Designing a Minibinder for Stage V Sporulation Protein S

The target is stage V sporulation protein S from Chloroflexota.

Target sequence: MNVIKVASHSRPYKVAGAIAGVFREHRRAEIQVIGAGAVNQAVKALIIARSYLLEDGYTPVVIPLFVDIEIHGRVRTAIRFVVLDASDTEAIQHVPLHMELPPEPGTESDGGEEDSSETEENTSSE

Starting binder sequence: QSSLSPEERRAAYREMLREFLQTFFFKLSLAETEEEIEELFARSDIFAEMLEQYEEFEEEAAAQ

This is the structural model for those sequences.
Amino acid sequence: MNVIKVASHSRPYKVAGAIAGVFREHRRAEIQVIGAGAVNQAVKALIIARSYLLEDGYTPVVIPLFVDIEIHGRVRTAIRFVVLDASDTEAIQHVPLHMELPPEPGTESDGGEEDSSETEENTSSE
Amino acid sequence: QSSLSPEERRAAYREMLREFLQTFFFKLSLAETEEEIEELFARSDIFAEMLEQYEEFEEEAAAQ
Repeated sequence: MNVIKVASHSRPYKVAGAIAGVFREHRRAEIQVIGAGAVNQAVKALIIARSYLLEDGYTPVVIPLFVDIEIHGRVRTAIRFVVLDASDTEAIQHVPLHMELPPEPGTESDGGEEDSSETEENTSSE
Repeated sequence: QSSLSPEERRAAYREMLREFLQTFFFKLSLAETEEEIEELFARSDIFAEMLEQYEEFEEEAAAQ
């Protein structure tokens, strides 16, 4: 399942559509942001997506958590939002409060992918 | 207390941010009116300011 990455220039309505689409398919959506501007856009998108999902008959809840990301040997903190249906109590209980992600590709010299943080939107790398 | 290491200050402030977000989204889950939704939109600006402060703590910890 892909994590939706939101940037400070992302459009909330567009992101909300993506959130709703992923949730309809997987009954779960995960959104990740780094930095204050991106978090604003993500929160707006989540409020709009809630509206869409309510119309579909779901009862969405949003659970925030922090994710430590290592980039070029330095740790940055991202915020991840997990969207679940309120009836899915098992999934809700298993959302961690904190998570660490693998180092960025620059620390693994397998090559190819030198991503900036702002271009990870819509990447299917899981 | 105020002599916490940079990492400890970062972690403590992060817990405050998480609680703010949990309360925010809990209130969103209960919201029934457009007025309640608009009030929550306004509160997101407050969170953005708090996150900017957290990022300064994060930079201090990284400079450690």

All structures and effects on binding described here are computed estimates that have not been tested experimentally.

1. The first variant changes leucine 28 to lysine in the binder's first helix. The leucine rests against target Ile47 and Arg50, and its backbone hydrogen-bonds to Arg50. The predicted effect is a large impairment, and the starting design stays. No reliable complex emerges, probably because lysine brings a positive charge to a greasy isoleucine and an already positive arginine.

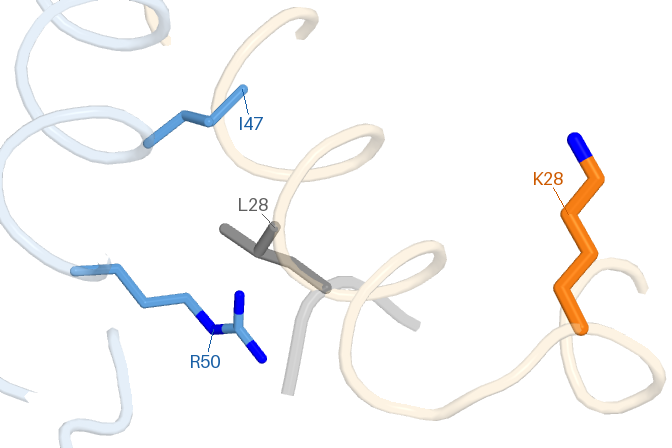
Leucine 28 to lysine, overlaid on the earlier pose near Ile47 and Arg50, with the old side chain gray, the new one orange and target residues blue. The close-ups each come from a single predicted structure, whose polar contacts are dashed; the text follows the consensus of the predictions, so the two can differ.

2. Glutamine 22, which only grazes target Pro64, is mutated to valine. This is predicted to improve binding, and the variant becomes the best design so far. Valine also just brushes Pro64, while binder Arg14 gains a hydrogen bond to target His98. The local contacts do not explain the gain.

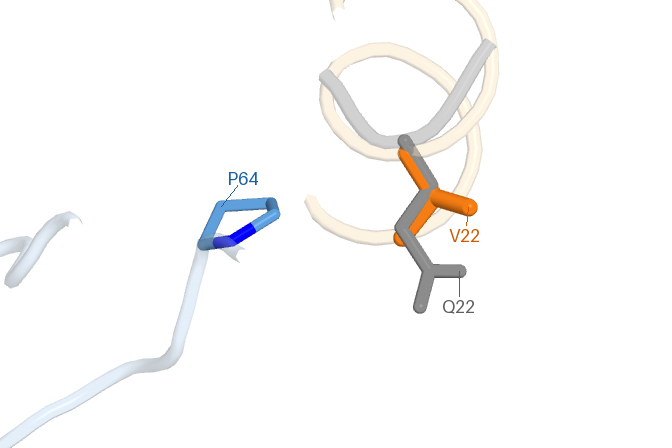
Glutamine 22 to valine, beside target Pro64.

3. This variant combines arginine 14 to leucine, phenylalanine 25 to aspartate, serine 29 to arginine and leucine 51 to isoleucine. On the target, Arg14 touches Phe66 and bonds to Asp68 and His98; Phe25 lies against Leu46, Val62, Pro64 and Phe81; Ser29 grazes Arg50; and Leu51 covers Gly35, Ala36 and Val39. The substitutions sharply reduce predicted affinity and are discarded. No credible pose results. Burying aspartate in a hydrophobic pocket is a likely cause, though any of the four may contribute.

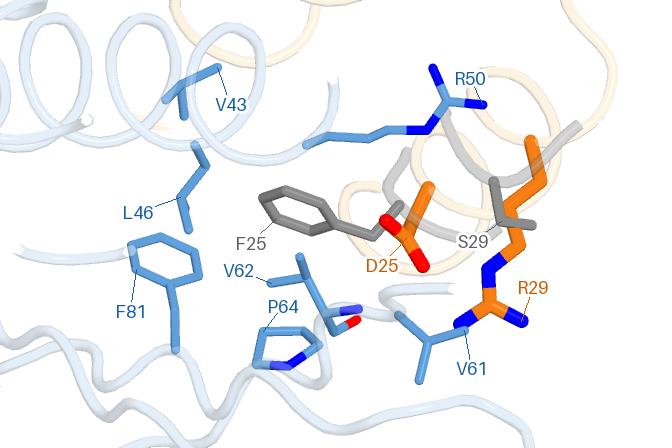
Phenylalanine 25 to aspartate and serine 29 to arginine, overlaid on the earlier pose near target Leu46, Arg50, Val62, Pro64 and Phe81.

4. Next come arginine 14 to lysine, phenylalanine 25 to leucine, leucine 51 to methionine and glutamate 58 to lysine. The first three start from the contacts just described, and Glu58 touches target Arg76 and hydrogen-bonds to Thr77. A severe impairment is predicted, and the set is dropped. The binder again has no dependable placement. Leucine may underfill the pocket, and Lys58 may repel Arg76, but these effects cannot be separated.

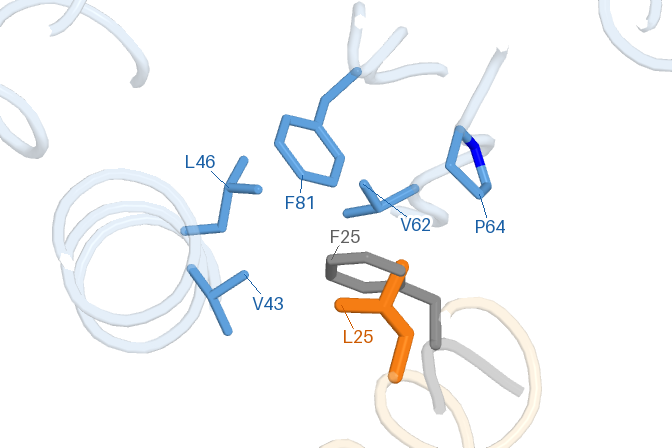
Phenylalanine 25 to leucine, among target Val43, Leu46, Val62, Pro64 and Phe81.

5. Here the mutations are serine 2 to proline, in a loop without lasting target contact, and leucine 17 to isoleucine, where the leucine scarcely reaches target Phe66. Together they improve modeled binding, and both are kept. Pro2 stays clear of the target, while Ile17 settles against Phe66. Binder Glu55 gains packing on target Ala36, although Phe25, Phe47 and Tyr54 of the binder give up some contacts. Isoleucine's branching may suit the aromatic surface, but its contribution is not isolated.

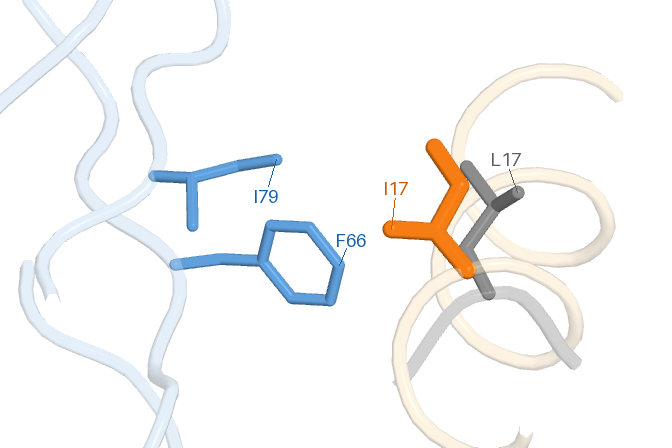
Leucine 17 to isoleucine, beside target Phe66 and Ile79.

6. Phenylalanine 24, which lies against Val43 and Ile47 on the target's helix, is mutated to isoleucine. The substitution greatly enhances predicted affinity and is carried forward. Ile24 touches only Val43, but binder Tyr13 now reaches target Thr77, and binder Ile17 reaches Ile79. The binder's Arg14 salt bridge, Leu28 hydrogen bond and Leu21 contact with Ile79 are lost. The smaller side chain may let the first helix seat better overall.

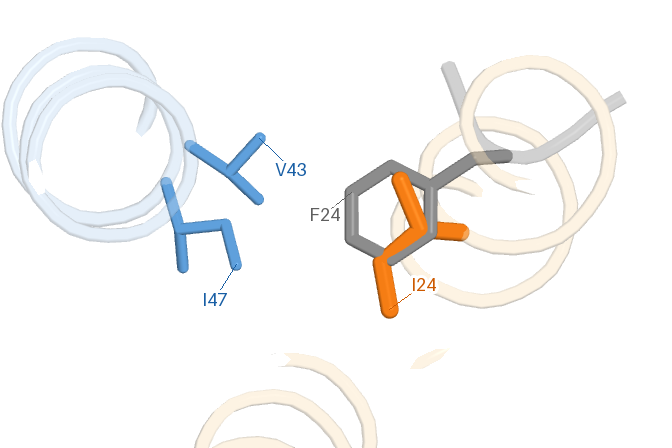
Phenylalanine 24 to isoleucine, beside target Val43 and Ile47.

7. This variant carries arginine 18 to methionine, phenylalanine 26 to tyrosine, leucine 28 to alanine and glutamate 58 to leucine. Arg18 rests on target Phe66 and Leu28 on Ile47 and Arg50, while Phe26 and, by now, Glu58 have no stable target contact. The prediction is an improvement, and all four are retained. Met18 spans Pro64 and Phe66, a nonpolar patch that plausibly suits it better than arginine. Ala28 keeps Ile47 and restores the backbone hydrogen bond to Arg50. Tyr26 and Leu58 remain uninvolved, and no single mutation can be credited.

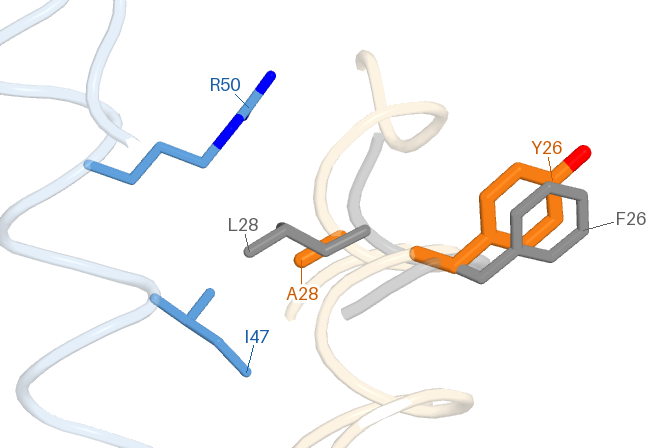
Leucine 28 to alanine and phenylalanine 26 to tyrosine, with target Ile47 and Arg50.

8. The next mutations are arginine 10 to alanine and, in the second helix, leucine 51 to lysine, glutamate 52 to glycine and glutamate 55 to lysine. Arg10 touches target Val75, Leu51 rests on Ala36, Glu52 skims it, and Glu55 contacts Gly35 and Ala36, hydrogen-bonding to the latter's backbone. Together they are predicted to impair binding badly and are rejected. No convincing complex forms. Lysine cannot accept that hydrogen bond, and glycine may loosen the helix, so several causes are possible.

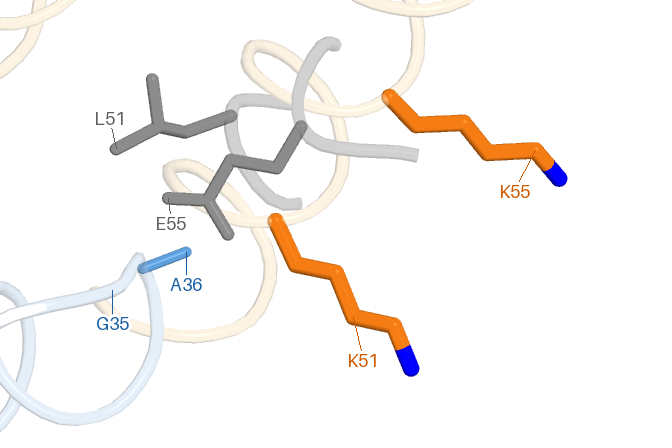
Glutamate 55 to lysine and leucine 51 to lysine, overlaid on the earlier pose near target Gly35 and Ala36.

9. Glutamate 52, in marginal contact with target Ala36, is mutated to aspartate. The substitution is about neutral for predicted affinity and is not adopted. Aspartate is equally peripheral, which suggests that side-chain length matters little here.

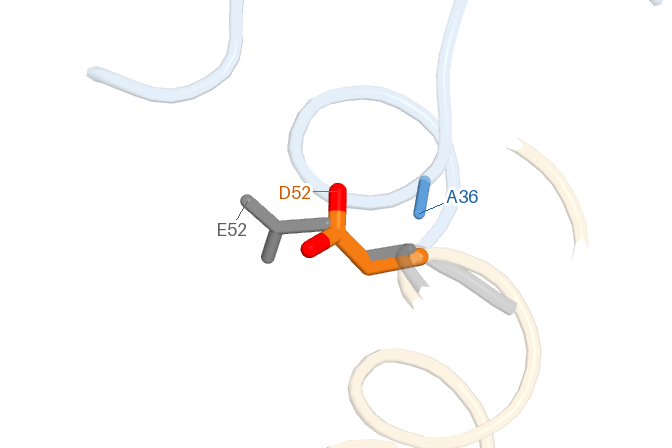
Glutamate 52 to aspartate, beside target Ala36.

10. This variant joins isoleucine 17 to phenylalanine, methionine 18 to glutamate, leucine 21 to phenylalanine and glutamate 55 to alanine. On the target, Ile17 touches Phe66 and Ile79, Met18 touches Pro64 and Phe66, Leu21 touches Pro64 and Phe81, and Glu55 holds Gly35 and Ala36. The model indicates a major impairment, so none is kept. Both phenylalanines preserve the old contacts, and Phe21 adds Val43, but Glu18 and Ala55 disengage. The binder shifts, gaining some contacts while its Phe25 leaves target Phe81. Added bulk and lost anchors may both be responsible.

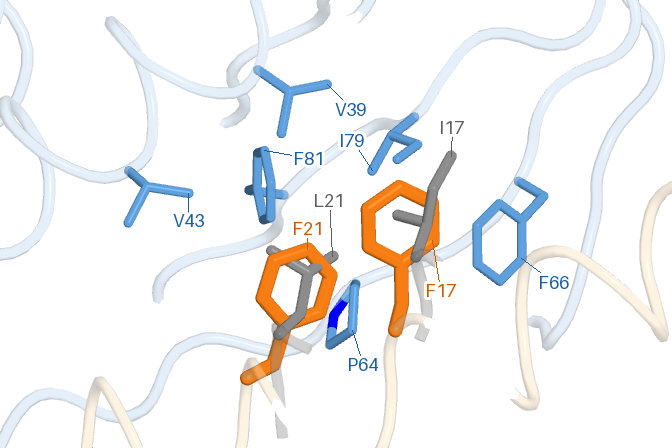
Leucine 21 to phenylalanine and isoleucine 17 to phenylalanine, with target Val43, Pro64, Phe66, Ile79 and Phe81.

11. Phenylalanine 20 to methionine is paired with serine 29 to lysine. The original residues lightly touch target Val43 and Arg50, respectively. The pair strongly impairs predicted binding and is set aside. Met20 has no lasting contact, and Lys29 makes a backbone hydrogen bond to Arg50. Binder Met18, Leu21 and Val22 gain packing, but Tyr13, Ile17 and Ile24 lose their hold on target Thr77, Ile79 and Val43. A positive charge near Arg50 may be unsettling the helix.

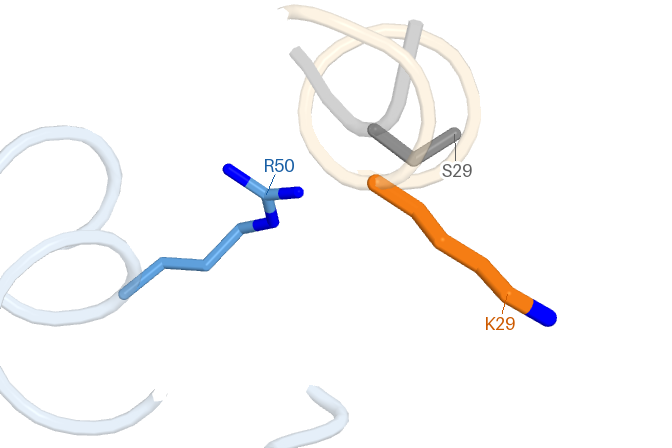
Serine 29 to lysine, beside target Arg50.

12. Phenylalanine 20 to methionine is now made alone, at the same faint contact with target Val43. It reduces predicted affinity and is not kept. Met20 reaches target Val39, but binder Leu51 leaves Ala36 and binder Glu59 loses its salt bridge to Arg74. The ring may help support the binder's shape. Since this loss is milder than that of variant 11, Lys29 probably added harm there.

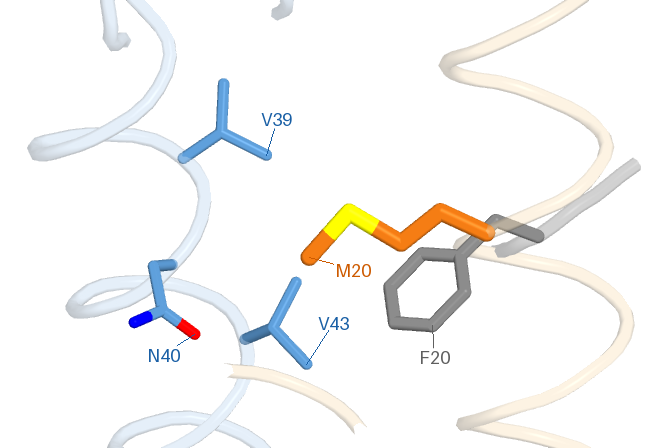
Phenylalanine 20 to methionine, near target Val39, Asn40 and Val43.

13. Arginine 10 to tyrosine is combined with methionine 18 to tryptophan. Arg10 rests on target Val75, and Met18 on Pro64 and Phe66. The predicted result is little change, and the best design so far stands. Tyr10 loses contact and the binder's Glu59 salt bridge disappears, while Trp18 covers the same patch as methionine. That patch seems to accept a large nonpolar group, though opposing effects could be canceling.

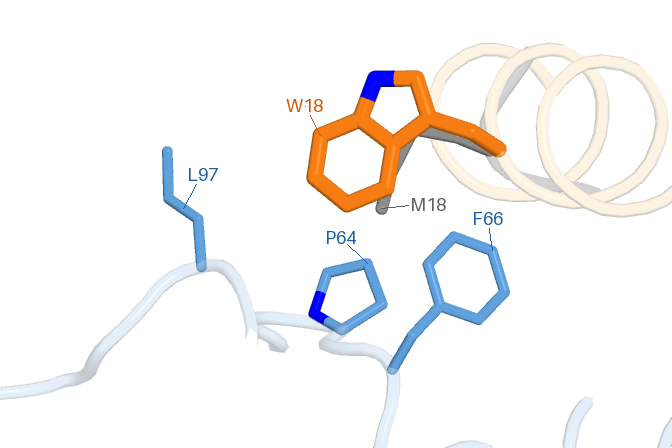
Methionine 18 to tryptophan, with target Pro64, Phe66 and Leu97.

14. Serine 44, which hydrogen-bonds from the second helix to target Asn40, is mutated to leucine. This impairs modeled binding, so serine stays. Leucine lies against target Val43 and Lys44 but cannot make the hydrogen bond. Binder Ile24 also leaves Val43, and the Glu59 salt bridge is lost. A small polar residue apparently fits better, with leucine perhaps crowding its neighbors.

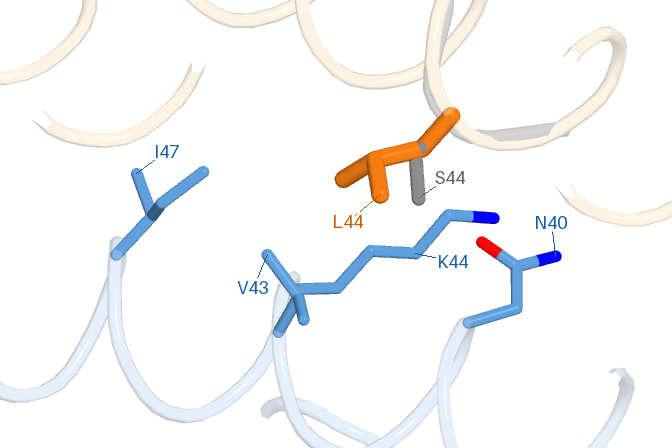
Serine 44 to leucine, with target Asn40, Val43, Lys44 and Ile47.

15. Glutamate 55, which contacts target Gly35 and hydrogen-bonds to the Ala36 backbone, is mutated to methionine. The substitution lowers predicted affinity and is discarded. Methionine makes no lasting contact, and the binder's Glu59 salt bridge is again absent. Exposed backbone NH groups at the start of a helix, where Ala36 sits, welcome a carboxylate. Its removal may also have contributed in variants 8 and 10.

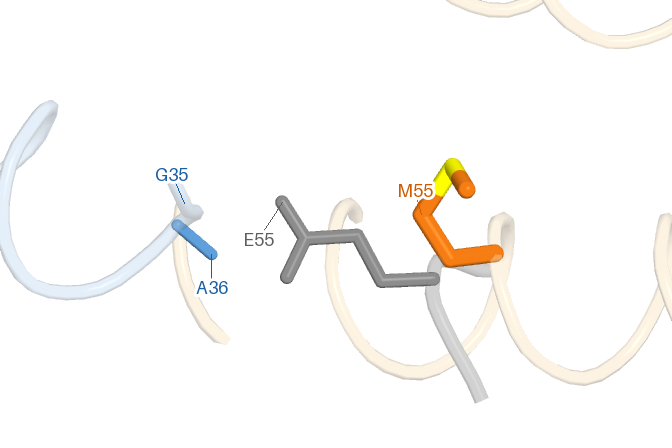
Glutamate 55 to methionine, near target Gly35 and Ala36.

16. Phenylalanine 25 to tyrosine is paired with phenylalanine 41 to valine. Phe25 nestles among target Val43, Leu46, Ile47, Val62 and Phe81, and Phe41 covers Lys44, Ile47 and Ile48. A large impairment is predicted, and the pair is rejected. The model finds no trustworthy pose. Tyrosine may bury an unpaired hydroxyl, and valine may be too short to cover the target's helix; either could be responsible.

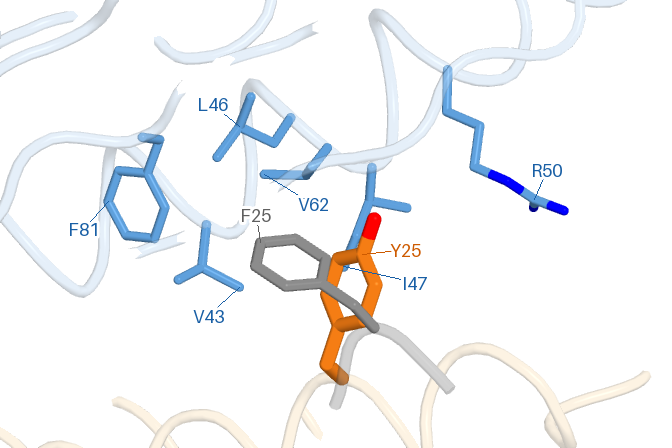
Phenylalanine 25 to tyrosine, among target Val43, Leu46, Ile47, Arg50, Val62 and Phe81.

The best design overall is variant 7, which also carries the mutations of variants 2, 5 and 6. It is predicted to bind far better than the starting design, with a confidently modeled interface.

Final binder sequence: QPSLSPEERRAAYREMIMEFLVTIFYKASLAETEEEIEELFARSDIFAEMLEQYEEFLEEAAAQ

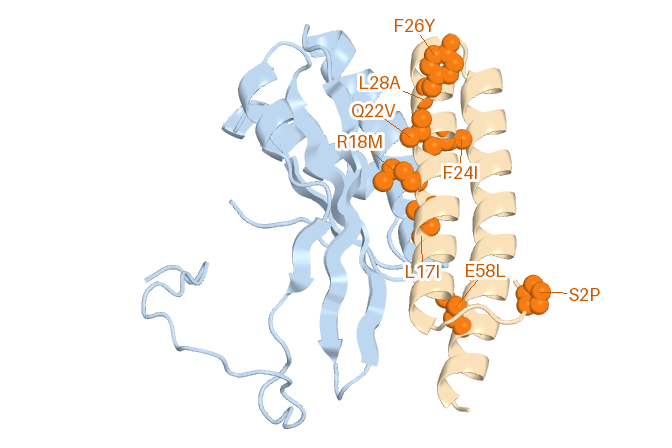
The final complex, with the target pale blue, the binder pale orange and side chains that differ from the start as orange spheres.

The predictions favor a hydrophobic center, with binder Phe25 in the pocket between the target's helix and strands, and binder Phe41 across target Ile47 and Ile48. Every variant replacing Phe25 fares much worse, although each carries other mutations. Around this center, they favor moderately sized nonpolar residues in the binder: Ile17, Met18 and Leu21 over target Pro64, Phe66, Ile79 and Phe81, isoleucine rather than phenylalanine at 24, and alanine at 28. Binder Phe20 is worth keeping despite its slight contact.

At the edges, the predictions favor a small hydrogen-bonding residue at binder position 44 for target Asn40, and glutamate at 55 for the Ala36 backbone. The final model also pairs binder Arg14, Asp45 and Glu59 with target Asp68, Lys44 and Arg74, though no variant tests these bridges alone. The changes to avoid are positive charges near target Arg50, nonpolar replacements for binder Ser44 or Glu55, and probably polar groups in the central pocket.